Our target is an FlgO domain-containing protein: MKRLASPLLALLLAALAGCAQTSGPSYESARNSPFIQANHQAANALLQQLPGSGSTMIIATLVNVDALDRSSTMGRLVSEQISVRFTQAGQRMVEMKFRNNVYISQSQGELMLTREIHELANAHNAQAVIVGSYGESKDYVFINLKVIQPTTNVVLATHDYALPINDDVRVMLRAKRY

Our starting design is a 74-residue minibinder: SDEDEEIEEEIRKQMEYLKKIEEERGAEALSDRQKINLRLLTKKFRAGGGDLIALFAHYIIAMADLAAARRRRQ

Backbone model:
Amino acid sequence: MKRLASPLLALLLAALAGCAQTSGPSYESARNSPFIQANHQAANALLQQLPGSGSTMIIATLVNVDALDRSSTMGRLVSEQISVRFTQAGQRMVEMKFRNNVYISQSQGELMLTREIHELANAHNAQAVIVGSYGESKDYVFINLKVIQPTTNVVLATHDYALPINDDVRVMLRAKRY
Amino acid sequence: SDEDEEIEEEIRKQMEYLKKIEEERGAEALSDRQKINLRLLTKKFRAGGGDLIALFAHYIIAMADLAAARRRRQ
């Protein structure tokens, strides 16, 4: 038994070390560790649908499809991690800022949200606008990303993916941006 | 901040203006942009707040969906 077990024990220990690389007491589908990797892979999927590099792009926080009353840390972090990959690929990323991007048209009854997307893009010298939405299910957040051409409102690139809702993602979904 | 409060007040005035148009002249008097804005602002103020950048992102997505729908009819 002990002599027979030496090479089998080494093999079993190697297998356990492999399992330890996945770490945590929860099942793999609930792990938080792949959050950044999933968002970077989603950015790569968008980049494959777009021409070259050197474009200026505006990015906005992801929005909840069902709730306008809440900003989430999850939505903001996803947008920032998309921006990281786009920057590394040679794009110039400009974050959408409230005071620079929103006007009130008082004479026409237009909303302050009513600047045409092409006017907004021109103010930032942007060739595209990146937006996204998310919806929560029991176990997953489903995400859609769009890259939109500002002059036509045409979707130049889009990608769907999902993130497992573990405790960390759940906390980020409940946090308000103020 | 005083700027955020001022902007919130102006947004509410714009929502009320659009509501008055709809009540007095019917929904057909509103442009497609105005209809989208009225829906989004109504949801914002019923919910008691909301991130203005997130609200603007919703508007951009809605405008892209509208453009796609118009292209499908052609």

The binder's three helices meet a site made largely of target loops, which carry L68, F98 and L111, alongside a helical stretch around L113 and strand residues V131 and I148. Every structure and outcome we discuss is computed, and none is measured. Each variant is compared with the best design so far, which we call the parent.

We begin on the binder's second helix, where there is reason to expect that L40->Y makes binding much weaker. The leucine rests against target L68, while the tyrosine variant cannot be placed reliably on the target. A larger ring with a polar tip may fit poorly here.

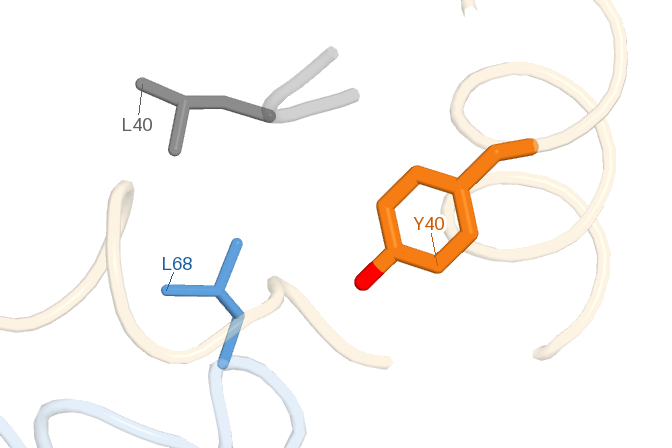
L40->Y is laid onto the parent's pose beside target L68, with the old side chain gray, the new one orange and the target blue. Here and below, any dashes link polar atoms that lie close in one sampled model; the discussion ignores those that don't recur across predictions.

On the third helix, L52->A is expected to weaken binding greatly. The leucine lies against target F98, and with alanine no convincing complex emerges. A lone methyl group probably cannot reach far enough to cover that aromatic ring.

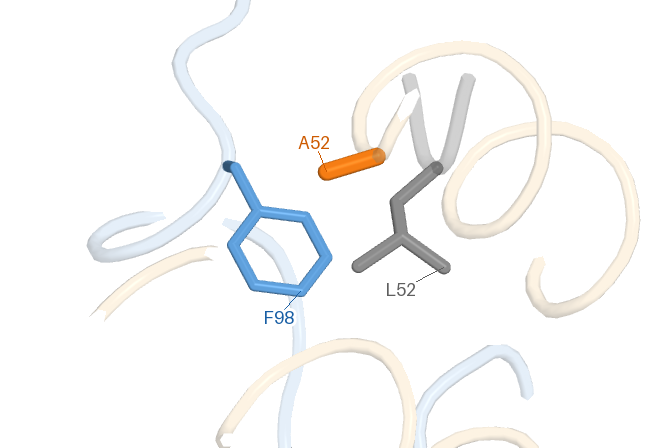
L52->A is overlaid on the parent's pose near target F98.

For this binder, I11->L in the first helix is predicted to help binding greatly. Isoleucine only grazes target I104 and L111, whereas leucine settles against M112 and L113. Nearby contacts rearrange too: binder R33 and Q34 reach target L111, and binder F56 trades target M96 and L120 for F98. The two side chains are the same size, so the gain likely comes from shape, with leucine branching farther from the backbone. We carry this mutation forward.

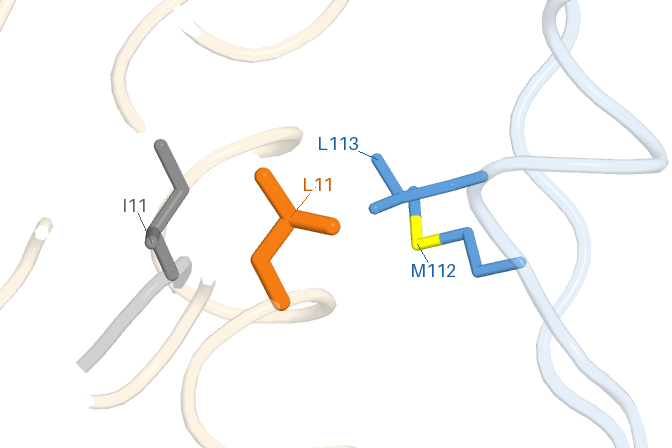
I11->L is shown with target M112 and L113.

The prediction classes Q34->Y, on the second helix, as strongly affinity-reducing. Glutamine touches target L111, but the variant has no dependable bound arrangement. Perhaps the rigid ring crowds that loop.

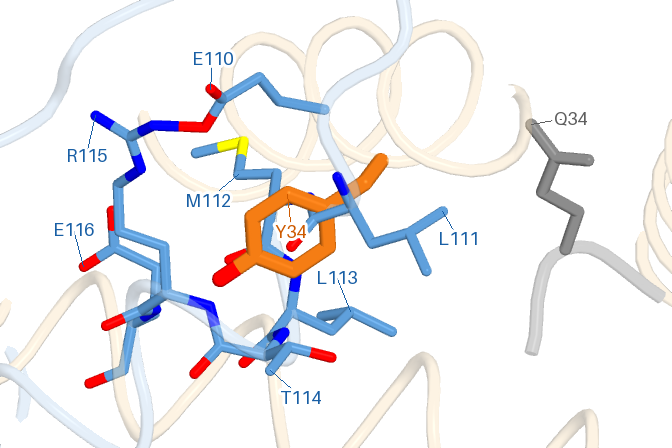
Q34->Y is laid onto the parent's pose beside target residues E110 through E116.

The Y59->V mutant is predicted to bind far less avidly than the parent. From the third helix, tyrosine contacts target L113, T114 and I117 and hydrogen-bonds to T114. Valine keeps the hydrophobic neighbors but loses T114 entirely, and binder contacts with target L111 and M112 also fall away. Both the ring's reach and its hydroxyl may matter.

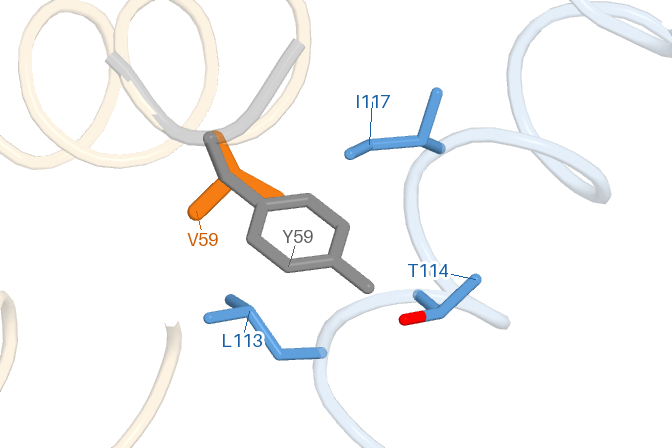
Y59->V is shown with target L113, T114 and I117.

We have reason to expect much weaker binding from K43->F, on the second helix. Lysine leans on target L68, presumably through its hydrocarbon stem. Phenylalanine might seem a natural partner for leucine, yet it yields no trustworthy model of the complex.

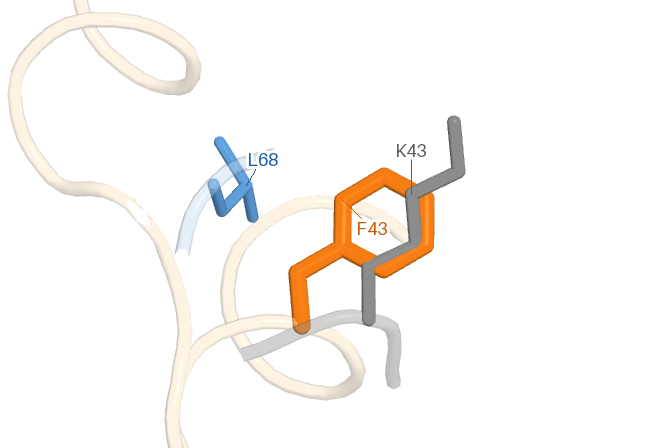
K43->F is overlaid on the parent's pose near target L68.

D51->Q, in the loop before the third helix, is expected to weaken binding sharply. Aspartate forms a salt bridge with target R177, and the glutamine variant finds no reliable placement. Glutamine is polar but neutral, which suggests that the charge matters.

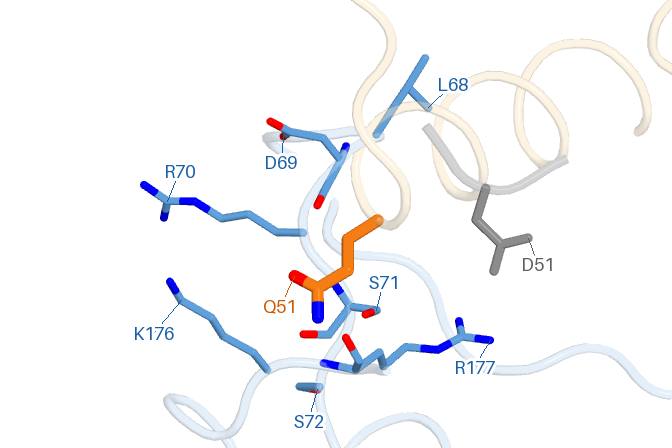
D51->Q is laid onto the parent's pose near target L68 through S72, K176 and R177.

For this binder, I60->W severely hinders modelled binding. This third-helix isoleucine nestles among target I117, V131 and I148. Tryptophan gives up I148 and reaches M96 and V129, while binder R33 and Q34 lose target L111. Its bulk may shift the binder, so touching new residues need not mean fitting better.

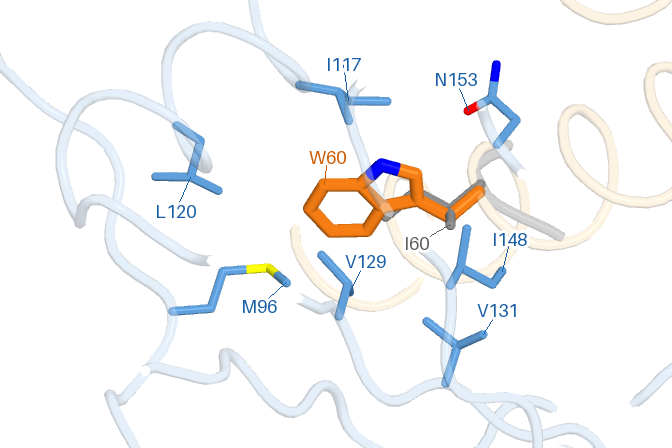
I60->W is shown among target residues including M96, I117, V129, V131 and I148.

Q34->E is classed as affinity-enhancing in the prediction. Glutamate touches target L111 just as glutamine does, and binder Q14 gains a hydrogen bond to the backbone of target M112. The benefit may be indirect, since the new charge forms no salt bridge. This mutation joins I11->L in the parent.

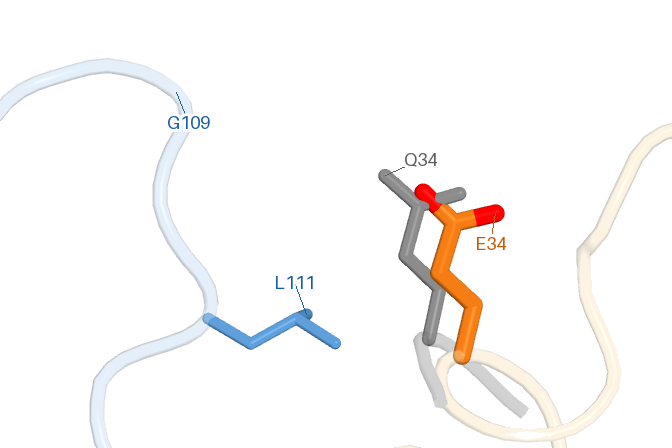
Q34->E is shown with target G109 and L111.

The K43->I mutant should, by prediction, bind far less avidly than the parent. Where lysine lies against target L68, isoleucine leaves the binder's position uncertain. Like phenylalanine, it removes both charge and flexibility, and either loss could be responsible.

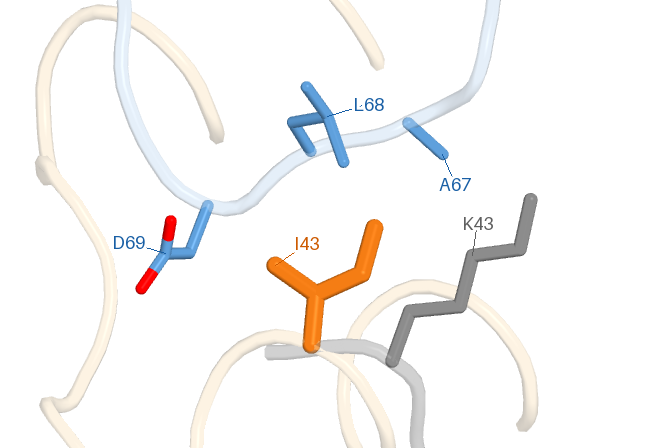
K43->I is shown with target A67, L68 and D69.

There is reason to expect that F56->Y, on the third helix, makes binding weaker. Both rings contact target F98, L113, E116 and I117. However, binder Q14 loses a hydrogen bond to the backbone of target E110, and binder E34 leaves target L111. Accommodating the hydroxyl may disturb the neighboring loop.

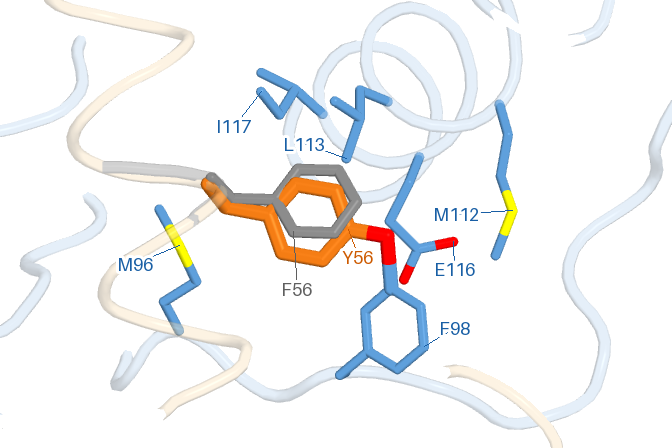
F56->Y is shown among target residues including F98, L113, E116 and I117.

L52->F is expected to weaken binding. The contact with target F98 survives, but binder Q14 loses its hydrogen bonds to the backbone of target E110 and M112. Taken with the alanine variant, this suggests that position 52 prefers a medium-sized hydrophobic side chain.

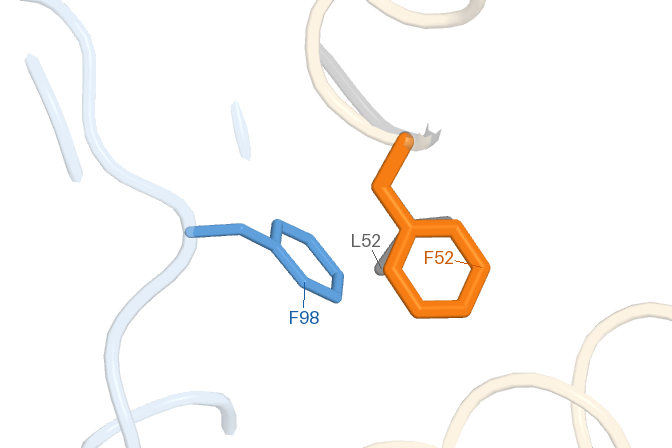
L52->F is shown with target F98.

For this binder, K43->M is predicted to hinder binding severely. Methionine is long and flexible and might imitate lysine against target L68, yet no credible complex results. All three replacements remove the positive charge, making that a plausible cause, although the contacts show no salt bridge to confirm it.

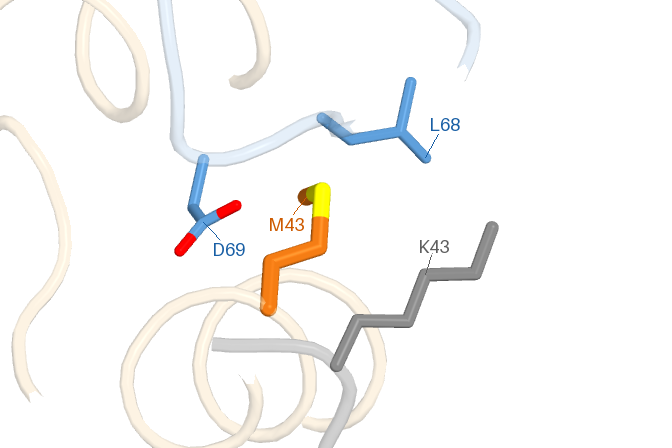
K43->M is shown with target L68 and D69.

The computed classification for R33->E, on the second helix, is affinity-enhancing. In the current parent, arginine rests on target L111, which glutamate scarcely brushes. The contacts do not explain the gain, particularly as arginine pairs with target E110 and E116 in the starting design. We add this mutation to the parent.

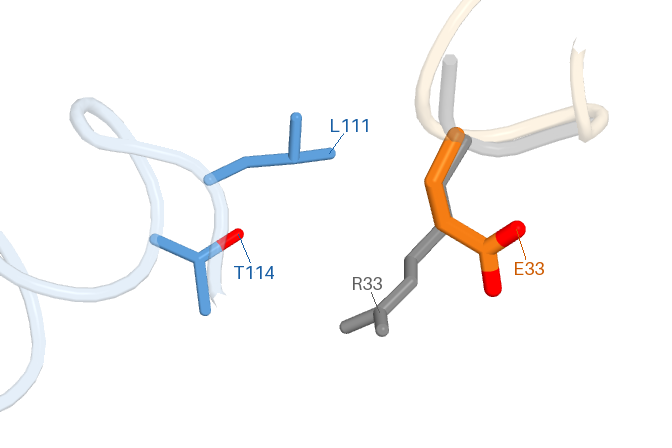
R33->E is shown with target L111 and T114.

The L41->A mutant is expected to bind far less avidly than the parent. This second-helix leucine only skims target L113, yet the alanine variant cannot be positioned with confidence. The leucine may support the binder's own helical packing.

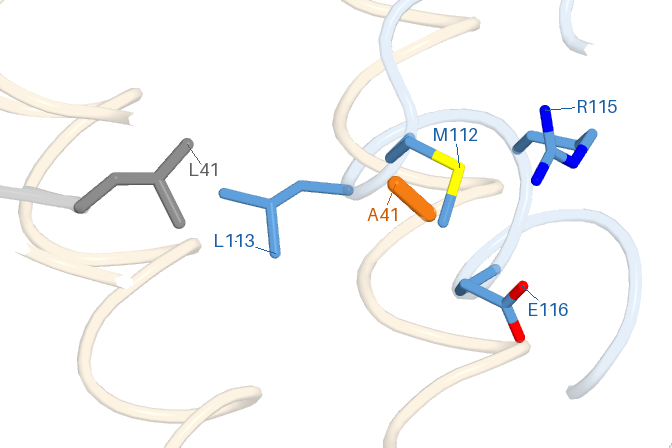
L41->A is overlaid on the parent's pose near target M112, L113, R115 and E116.

We can expect I61->N, on the third helix, to make binding weaker. Isoleucine covers target V131, whereas asparagine hydrogen-bonds to target K146. Binder A57 and M63 also pick up target V63 and N153, respectively. Apparently these additions do not repay the lost hydrophobic contact.

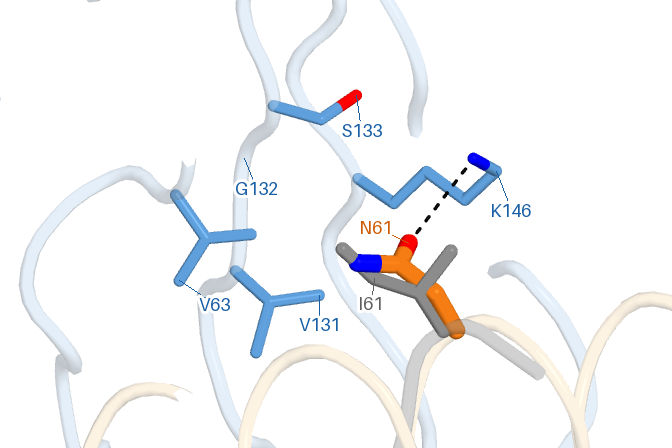
I61->N is shown with target V63, V131, G132, S133 and K146.

E34->G is expected to weaken binding greatly. Glutamate sits against target L111, and with glycine the bound arrangement is unresolved. Glycine has no side chain to offer and tends to destabilize helices, and both could contribute.

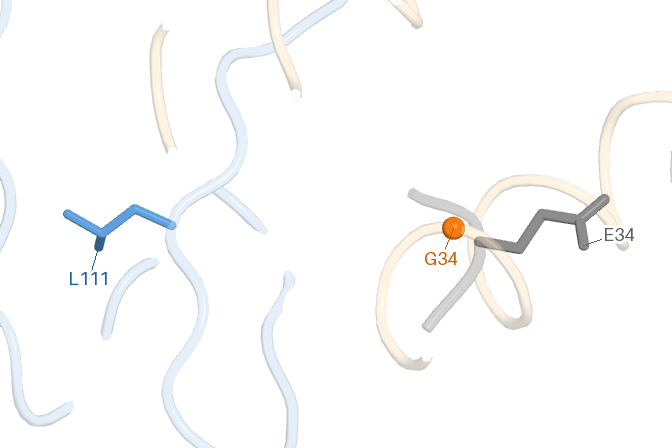
E34->G is shown with target L111.

For this binder, L18->V in the first helix strongly hinders predicted binding. Leucine makes only glancing contact with target L111, and valine gives no reliable complex. So slight a contact explains little, but a shorter, beta-branched residue may suit the helix or the binder's core poorly.

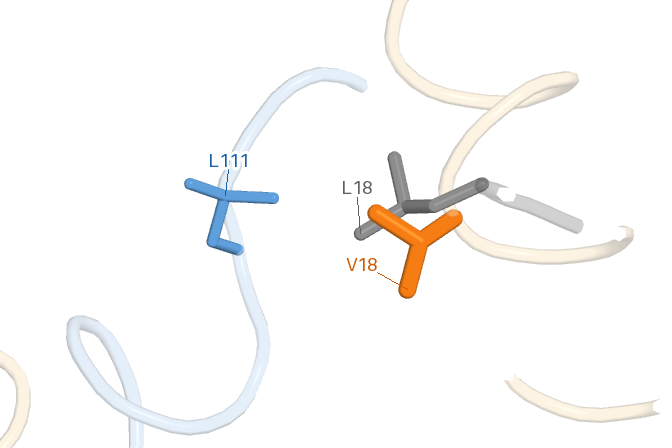
L18->V is laid onto the parent's pose near target L111.

The best design overall carries I11->L, R33->E and Q34->E, and is predicted to bind far better than the start: SDEDEEIEEELRKQMEYLKKIEEERGAEALSDEEKINLRLLTKKFRAGGGDLIALFAHYIIAMADLAAARRRRQ

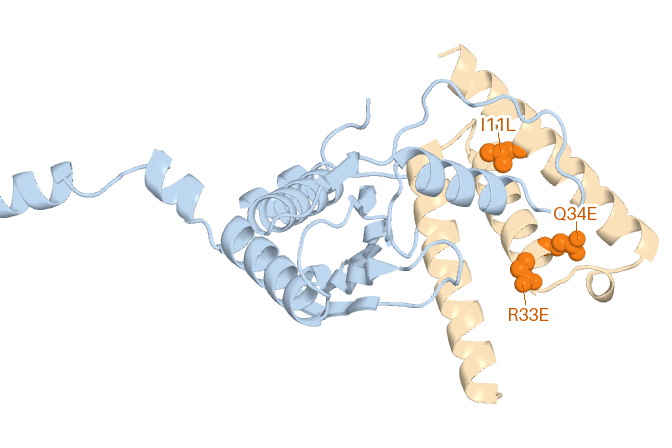
The final complex shows the target in pale blue and the binder in pale orange, with the side chains from I11->L, R33->E and Q34->E as orange spheres.

So what does this target want from a binder? The predictions favor a third helix with closely fitted hydrophobic side chains: L52 and F56 against target F98, isoleucines at 60 and 61 over target V131, and Y59 reaching to hydrogen-bond with target T114. On the first helix, they favor leucine at 11 against target M112 and L113, with binder Q14 bonding to the nearby backbone. Around that center, they prefer glutamate at binder positions 33 and 34, lysine at 43, aspartate at 51, and leucine at 18, 40 and 41, even where direct contact is slight.

They argue against extra bulk at 34, 40, 52, 56 and 60, and against trimming 18, 34, 41, 52 or 59. They also disfavor a polar residue at 61 and the removal of charge at 43 or 51.